Antibody Fv variants against a glutathione S-transferase N-terminal domain protein

A proline at the start of a helix, within a Cys-Pro-Tyr-Cys stretch, is the landmark of this site. The target is a glutathione S-transferase N-terminal domain-containing protein from Bdellovibrionota, and the sequence may be just one domain of it. All structures and binding calls here were predicted by computation, and none was measured.

Target sequence: MKKLELYFFPQCPYCQIVESALRVTGLENSVTYYDIHDEPHRKEELIKMTGRGTVPCLVIDGKPMHESRDIADWLHKYAKEIAHGGDQVSGN

Starting Fv: VH: QVQLVQSGAEVKKPGASVKVSCKASGYTDEGDLIGWFRQAPGQGLEWIGDIYPQIGFTNYNEIFKGKATMTADTSTNTAYMELSSLRSEDTAVYYCSRNRYFTGFGYWGQGTLVTVSS VL: DIQMTQRPDSLSASVGDRVTMSCKSSQSLYRGYAKKNLLTWYQQKPGQPPKLLIYWASRRHSGVPDRFSGSGSGTDFTFTISSLQPEDIATYYCQNDDFNGETFGQGTKVEIK

This is the structural model for those sequences.
Amino acid sequence: MKKLELYFFPQCPYCQIVESALRVTGLENSVTYYDIHDEPHRKEELIKMTGRGTVPCLVIDGKPMHESRDIADWLHKYAKEIAHGGDQVSGN
Amino acid sequence: QVQLVQSGAEVKKPGASVKVSCKASGYTDEGDLIGWFRQAPGQGLEWIGDIYPQIGFTNYNEIFKGKATMTADTSTNTAYMELSSLRSEDTAVYYCSRNRYFTGFGYWGQGTLVTVSS
Amino acid sequence: DIQMTQRPDSLSASVGDRVTMSCKSSQSLYRGYAKKNLLTWYQQKPGQPPKLLIYWASRRHSGVPDRFSGSGSGTDFTFTISSLQPEDIATYYCQNDDFNGETFGQGTKVEIK
Repeated sequence: MKKLELYFFPQCPYCQIVESALRVTGLENSVTYYDIHDEPHRKEELIKMTGRGTVPCLVIDGKPMHESRDIADWLHKYAKEIAHGGDQVSGN
Repeated sequence: QVQLVQSGAEVKKPGASVKVSCKASGYTDEGDLIGWFRQAPGQGLEWIGDIYPQIGFTNYNEIFKGKATMTADTSTNTAYMELSSLRSEDTAVYYCSRNRYFTGFGYWGQGTLVTVSS
Repeated sequence: DIQMTQRPDSLSASVGDRVTMSCKSSQSLYRGYAKKNLLTWYQQKPGQPPKLLIYWASRRHSGVPDRFSGSGSGTDFTFTISSLQPEDIATYYCQNDDFNGETFGQGTKVEIK
């Protein structure tokens, strides 16, 4: 399983597109959420890592991915991959 | 505090369209949203959709896609909801309401009665 | 789609009584991103828009009297009026307050005997 960290804030509708994908793919409980408004140091981390503070940003094993649609597409692909490699993940 | 003022009651014939306005005191950031709801006589509340006026993002209840159109004019702090191809079943009080996502709809317009009758 | 079912449809009680009603959702309303149950309670009197009472299942909105409370988690929620007052005659609605849907229950009508 990959380490998934999401930089976001709840009022952001593009962030909610990613959250919807996480729910549909069954990955919602496999991600750590970093709310950049609630925890301002998380925005500083994001800027240091990526050169910008834009959200949503999904960090996958330490590698950042921006853009809600790209993230959603990746999540759907990833969910299929782990289902092929072992269906035991769905029991979480 | 925040006040939402809606346009007045309307009487329409089947097949017509209606555009309800909702003037707010101002939008503060990209996370502010206006939700649109309706309530038919003696019935509960039905969600039509949400609009995020600062960024123009819209999210519709699936059953209203193609029937409802939400827009906003930030220069006048006014949101709009247009309902097309009206039928008698669309007779309802239409509400706008303001929410900072997931803390509830704390501010409501007074409602706009739309009556569809032949 | 998340369905919201309230019970009872109506109730009648005396001033001073403890009033309790339930709301059941077809799916969990707990959201990990919010660390909250996104369940909201409203009061609506005839001819008026809804008034927000409780959000996040149990948090009173500013200015709401202490006699109004909410509890529960996941799919099962309860709303309580600890001592019913004459001005509490209304219909009470629960709502799923989520990006993917703003679904209301059918309401519980509260009347005074």

The prefixes H: and L: mark the antibody's heavy and light chains, each numbered sequentially, and residues without a prefix belong to the target. Each variant was built on the working design, meaning the best so far, and compared with it. Changes were carried forward only where stated.

Variant 1. L:D98S replaced a CDR-L3 aspartate that grazed Arg23 on the target helix. The predicted call was greatly reduced binding, and no reliable complex emerged. Serine gave up a negative charge near an arginine that already lay close to L:Arg31, so the aspartate may have been easing repulsion between the two.

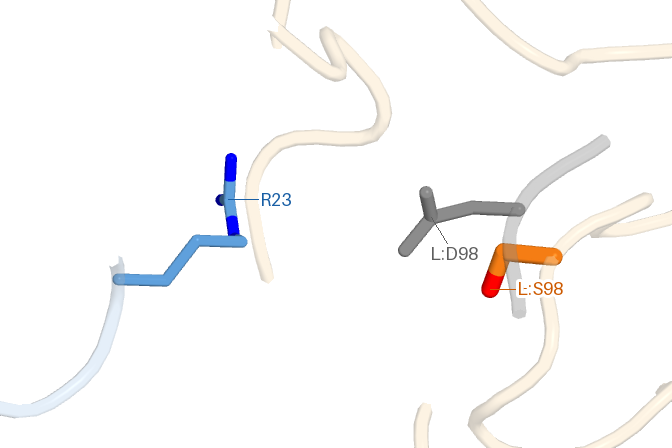
L:D98S beside Arg23, with the old side chain in gray, the new one in orange and target residues in blue. These views use one predicted model apiece and draw its polar contacts as dashes; some don't hold up in repeat predictions, and the text doesn't count them.

Variant 2. H:Y52L/L:Y33H/L:F99H changed three aromatics. H:Tyr52 had rested on Pro13, L:Phe99 on Pro13 and Gln16, and L:Tyr33 on Phe8, Pro10, Gln16, Glu19 and Tyr33. This sequence was predicted to bind far more loosely, and its placement was uncertain. Aromatic faces stack well on proline, and altering two around Pro13 may have been costly, though no single change could be blamed.

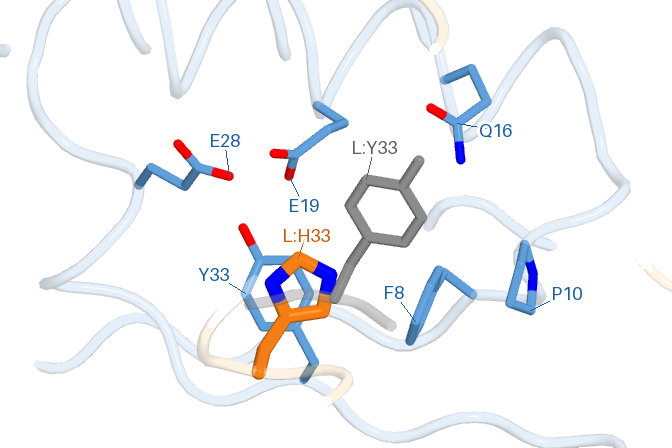
L:Y33H, laid onto the earlier design's pose, with Phe8, Pro10, Gln16, Glu19 and Tyr33.

Variant 3. H:E30Y put a ring in place of the CDR-H1 glutamate that lay against Phe9. For predicted binding, it was strongly detrimental, leaving no dependable pose. Tyrosine might seem a natural partner for phenylalanine, but the position may have needed glutamate's charge or slimmer shape.

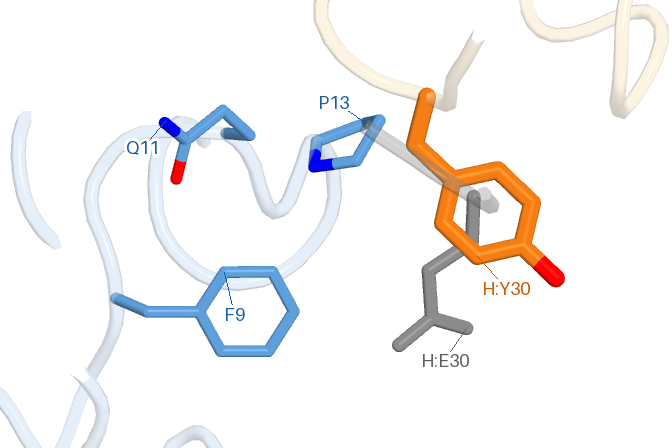
H:E30Y with Phe9, Gln11 and Pro13.

Variant 4. L:F99V shrank the CDR-L3 side chain that covered Pro13 and Gln16. The prediction was a large drop in binding, with no settled docking. Valine is nonpolar but short and branched, and probably could not cover the helix surface as the ring had.

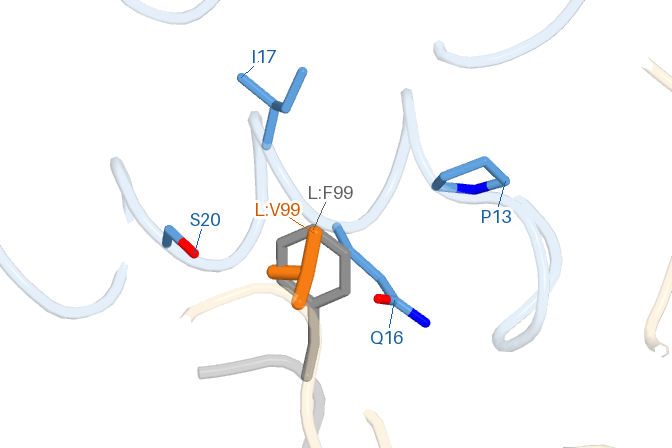
L:F99V facing Pro13, Gln16, Ile17 and Ser20.

Variant 5. H:G31P/H:F102W/L:Y33F altered a glycine that brushed Gln11, a CDR-H3 phenylalanine on Pro10, and the CDR-L1 tyrosine that reached from Phe8 to Glu19. The sequence was expected to bind more loosely and could not be placed with confidence. A stiffer backbone, a bulkier ring or a missing hydroxyl could each have been responsible.

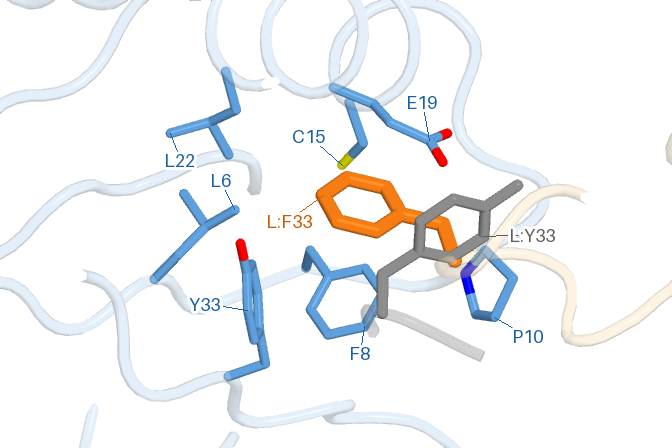
L:Y33F with Phe8, Pro10, Cys15, Glu19 and Tyr33.

Variant 6. H:E30K reversed the charge of the glutamate beside Phe9. As far as modelled binding went, it was very harmful, and the pose was unresolved. Both an aromatic and a flexible basic residue had now fared badly here, suggesting that the acid mattered, although the contact with Phe9 did not explain why.

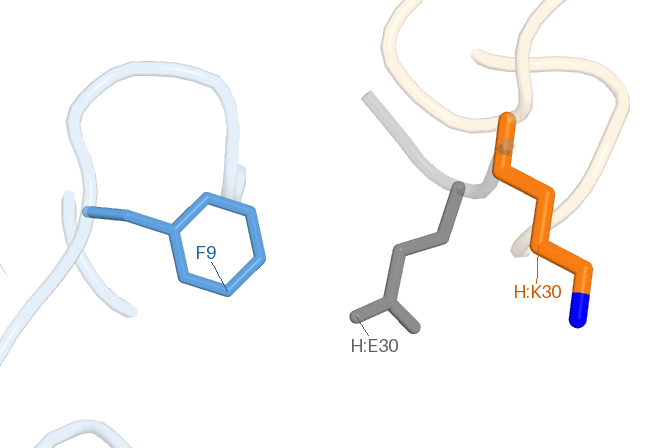
H:E30K, laid onto the earlier design's pose, next to Phe9.

Variant 7. L:F99Q swapped the ring on Pro13 and Gln16 for an amide. The computed call was much weaker binding, without a trustworthy complex. Glutamine reaches farther than valine but is polar, so the position seemed to need a broad nonpolar face as well as length.

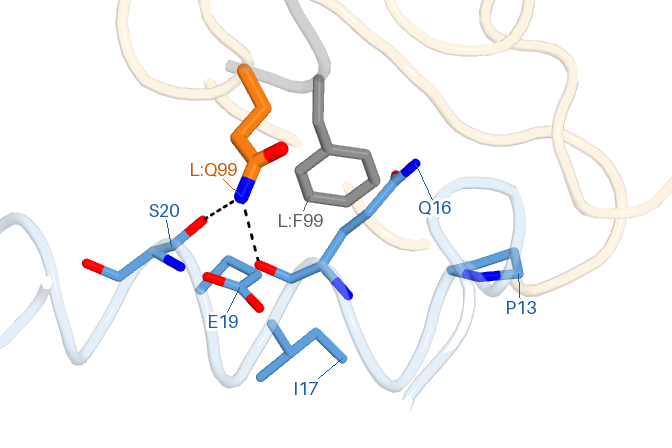
L:F99Q with Pro13, Gln16, Ile17, Glu19 and Ser20.

Variant 8. H:Q54N shortened a CDR-H2 glutamine that had no lasting contact with the target. The sequence was predicted to bind far less tightly, and no convincing pose was found. Contacts offered no explanation, though the shape of the loop carrying H:Tyr52, H:Ile55 and H:Phe57 may have been disturbed.

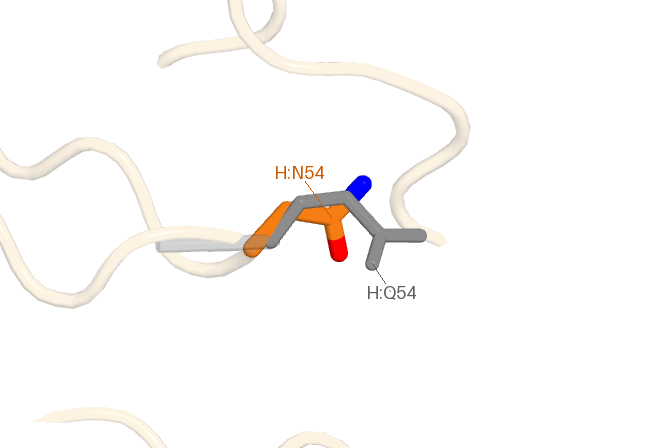
H:Q54N, with no target residue near enough to be drawn.

Variant 9. H:I55W/L:G32A/L:Y33V changed an isoleucine on Pro13, a glycine that skimmed Glu28 and Tyr33, and the tyrosine spanning the target's strands and helix. The combination was highly detrimental to predicted binding and gave no reliable placement. Tryptophan may have been too large, or valine too short to reach Phe8, but the effects could not be separated.

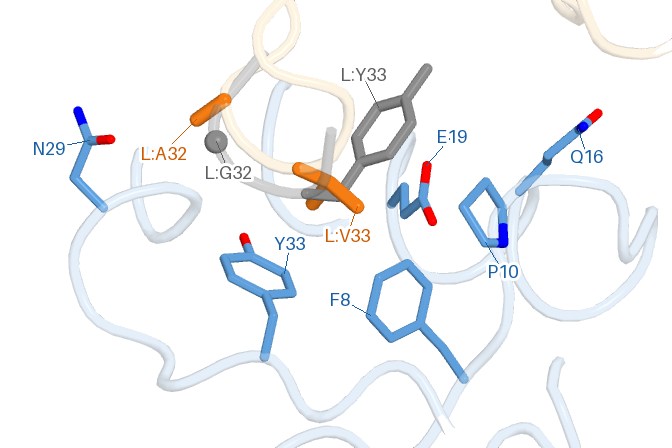
L:Y33V and L:G32A with Phe8, Pro10, Gln16, Glu19, Asn29 and Tyr33.

Variant 10. H:F57T/H:Y101F/H:F102M altered the heavy-chain rings that met the target's helix and the loop before it. H:Phe57 had covered Pro13, Tyr14 and Ile17, while H:Tyr101 touched Gln11 and H:Phe102 touched Pro10. The prediction was sharply reduced binding, with docking left in doubt. Small, polar threonine seemed a poor match for the hydrophobic helix patch, though either CDR-H3 change could have contributed.

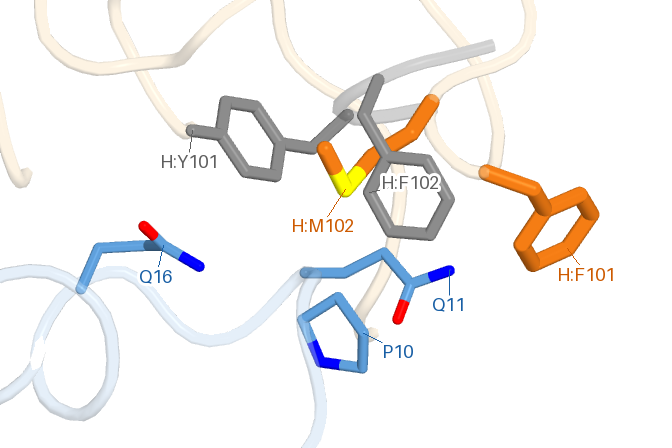
H:F102M and H:Y101F, laid onto the earlier design's pose, with Pro10, Gln11 and Gln16.

Variant 11. H:I55E/L:N100L/L:E102Y replaced the isoleucine on Pro13, an asparagine hydrogen-bonded to Ser20, and a CDR-L3 glutamate with no consistent target contact. This sequence bound more loosely in the prediction and lacked a dependable pose. Leucine's side chain cannot hydrogen-bond, and a carboxylate is ill suited to a proline surface, so there were at least two plausible causes.

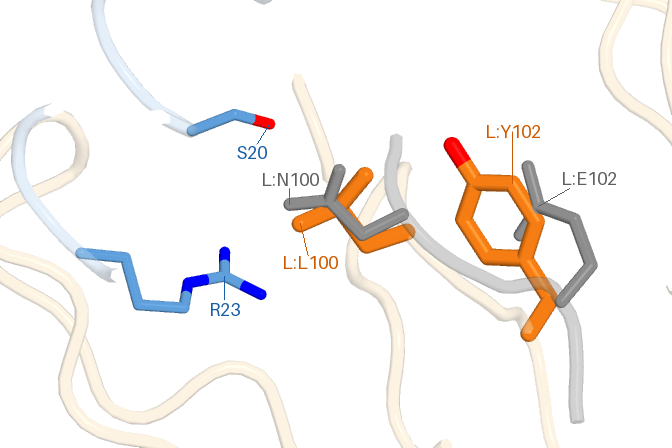
L:N100L and L:E102Y with Ser20 and Arg23.

Variant 12. H:Y101L removed the CDR-H3 ring lying against Gln11. For expected binding, it was severely detrimental, and the complex was poorly defined. A flat ring can lie along a glutamine side chain, and branched leucine probably fitted that loop less well.

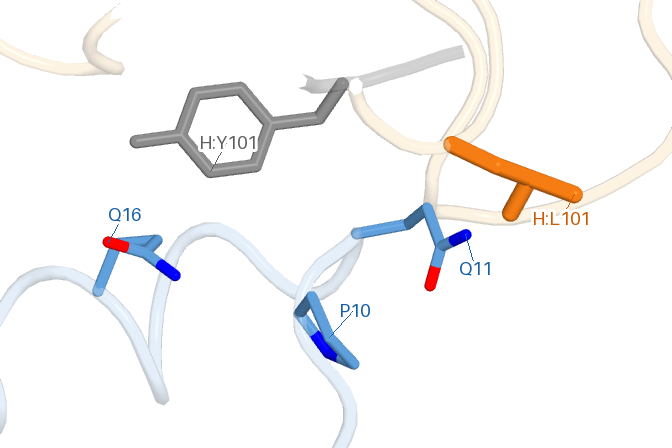
H:Y101L, laid onto the earlier design's pose, with Pro10, Gln11 and Gln16.

Variant 13. L:G32A/Y33M/A34L rewrote three neighbors in CDR-L1. The glycine had skimmed Glu28 and Tyr33, the tyrosine had touched Phe8, Pro10, Gln16, Glu19 and Tyr33, and the alanine had made no regular contact. The predicted call was greatly enhanced binding, and this became the working design. L:Ala32 now sat against Glu28, L:Met33 against Phe8, Glu19 and Tyr33, and L:Leu34 against Pro10. Flexible methionine may have fitted the strand aromatics while leucine took over Pro10, sharing a surface that one rigid ring had covered. The gain belonged to the set, and L:G32A had also appeared in variant 9 with different partners.

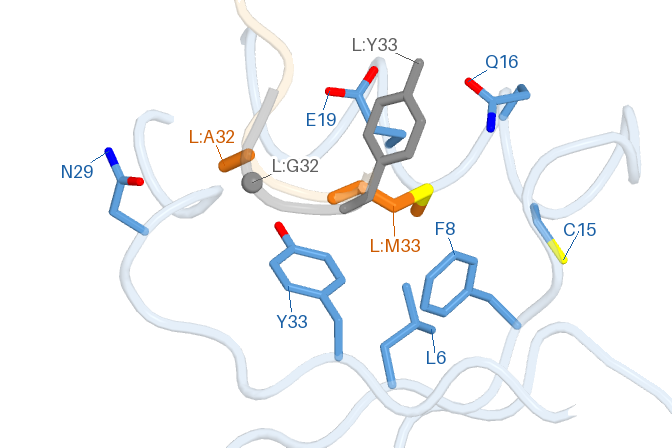
L:Y33M and L:G32A with Leu6, Phe8, Cys15, Glu19, Asn29 and Tyr33.

Variant 14. H:T103R lengthened and charged a CDR-H3 residue that had no persistent target contact. The sequence was predicted to bind about as tightly as the working design, and the change was not kept. Arginine found no steady partner either, probably because it lay outside the interface.

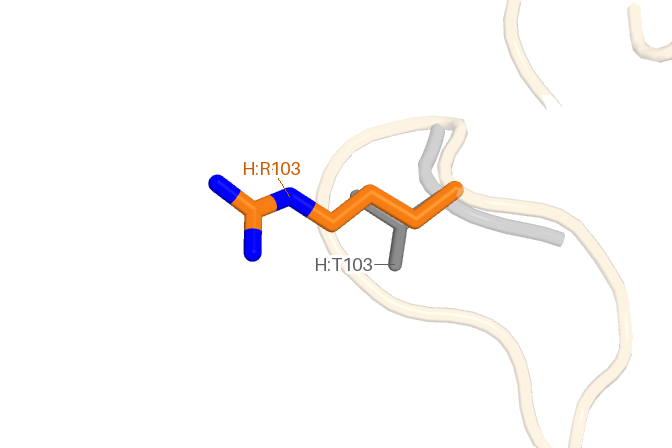
H:T103R, with no target residue within drawing range.

Variant 15. L:F99R replaced the phenylalanine that, in the working design, covered Pro13, Gln16 and Ile17. As far as computed binding went, it was strongly detrimental. Arginine kept Gln16 but lost both nonpolar partners. Together with the valine and glutamine results, this pointed to a need for a broad hydrophobic ring against the helix.

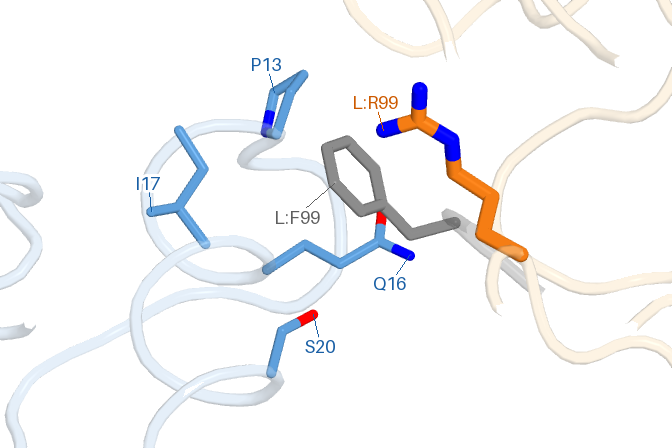
L:F99R with Pro13, Gln16, Ile17 and Ser20.

Variant 16. H:Y52R/H:Y101D/L:D98G changed the tyrosines on Pro13 and Gln11, along with the aspartate that by now formed a salt bridge with Arg23. The prediction was a steep fall in binding. H:Arg52 still touched Pro13 and hydrogen-bonded to the Gln11 backbone. H:Asp101 met Pro10 and Gln11 and hydrogen-bonded to that same backbone and to His37, while L:Phe99 gained Arg23. However, L:Gly98 had no stable contact, H:Phe57 left Tyr14 and Ile17, and H:Phe102 left Gln16. The new hydrogen bonds apparently could not repay the lost packing and salt bridge.

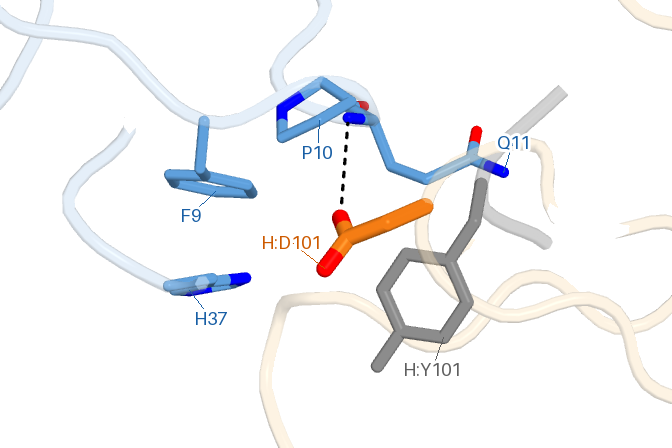
H:Y101D with Phe9, Pro10, Gln11 and His37.

Variant 17. H:I55F enlarged the CDR-H2 side chain that had touched only Pro13. The sequence was predicted to bind more tightly and became the working design. Phenylalanine retained Pro13 and added Phe9, Cys12 and Tyr14, probably filling a hydrophobic corner that isoleucine had only partly reached. Tryptophan and glutamate had been tried here only alongside other changes, so neither offered a clean comparison.

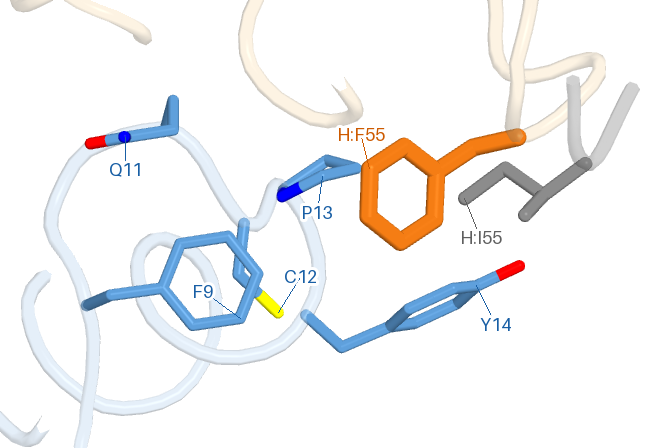
H:I55F with Phe9, Gln11, Cys12, Pro13 and Tyr14.

Variant 18. L:A32G removed the methyl group from the CDR-L1 alanine resting on Glu28, restoring the starting residue. For predicted binding, it was detrimental, and alanine stayed. The glycine backbone hydrogen-bonded to Glu19 and Glu28, while L:Met33 gained contact with Cys15 and a backbone hydrogen bond to Glu19. These additions did not account for the decline. Alanine evidently contributed in this setting, perhaps through its packing or by restraining the loop.

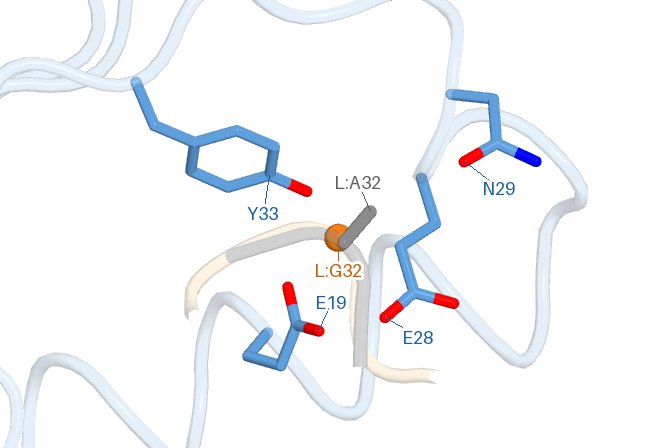
L:A32G with Glu19, Glu28, Asn29 and Tyr33.

The best design overall was variant 17, carrying H:I55F and L:G32A/Y33M/A34L. It was predicted to bind far better than the start, with a confidently modelled interface.

Final Fv: VH: QVQLVQSGAEVKKPGASVKVSCKASGYTDEGDLIGWFRQAPGQGLEWIGDIYPQFGFTNYNEIFKGKATMTADTSTNTAYMELSSLRSEDTAVYYCSRNRYFTGFGYWGQGTLVTVSS VL: DIQMTQRPDSLSASVGDRVTMSCKSSQSLYRAMLKKNLLTWYQQKPGQPPKLLIYWASRRHSGVPDRFSGSGSGTDFTFTISSLQPEDIATYYCQNDDFNGETFGQGTKVEIK

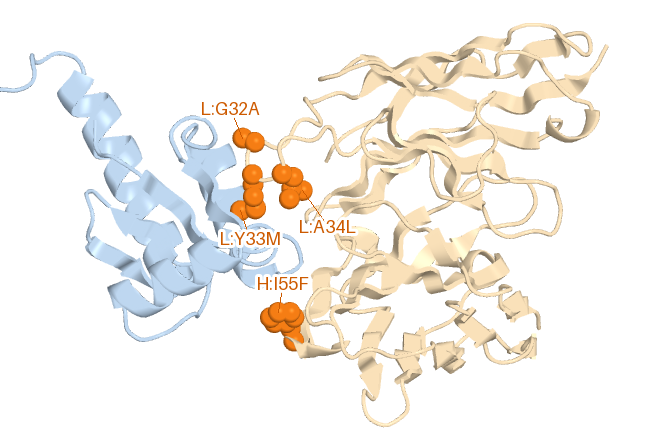
The final complex, with the target in pale blue, the binder in pale orange and side chains that differ from the start as orange spheres.

The predictions favored a ring of aromatics around Pro13. H:Tyr52, H:Phe55, H:Phe57 and L:Phe99 all touched it, and together extended over Phe9, Cys12, Tyr14, Gln16 and Ile17. Single changes supported phenylalanine at H:55 and L:99, and tyrosine over leucine at H:101 against Gln11. The case for H:Tyr52, H:Phe57 and H:Phe102, the last on Pro10 and Gln16, rested on contacts and combined changes.

In CDR-L1, the predictions favored nonpolar residues working together: alanine at L:32 by Glu28, methionine at L:33 on Phe8, Glu19 and Tyr33, and leucine at L:34 on Pro10. At the edges, they favored keeping acids at H:30 and L:98, the latter near Arg23, and glutamine at H:54 despite its lack of contact. L:Asn100 supplied a hydrogen bond to Ser20, though its value was never tested alone. The changes to avoid were short, polar or charged replacements for L:Phe99, glycine at L:32 in the revised loop, and trading aromatic packing around Pro13 for extra hydrogen bonds.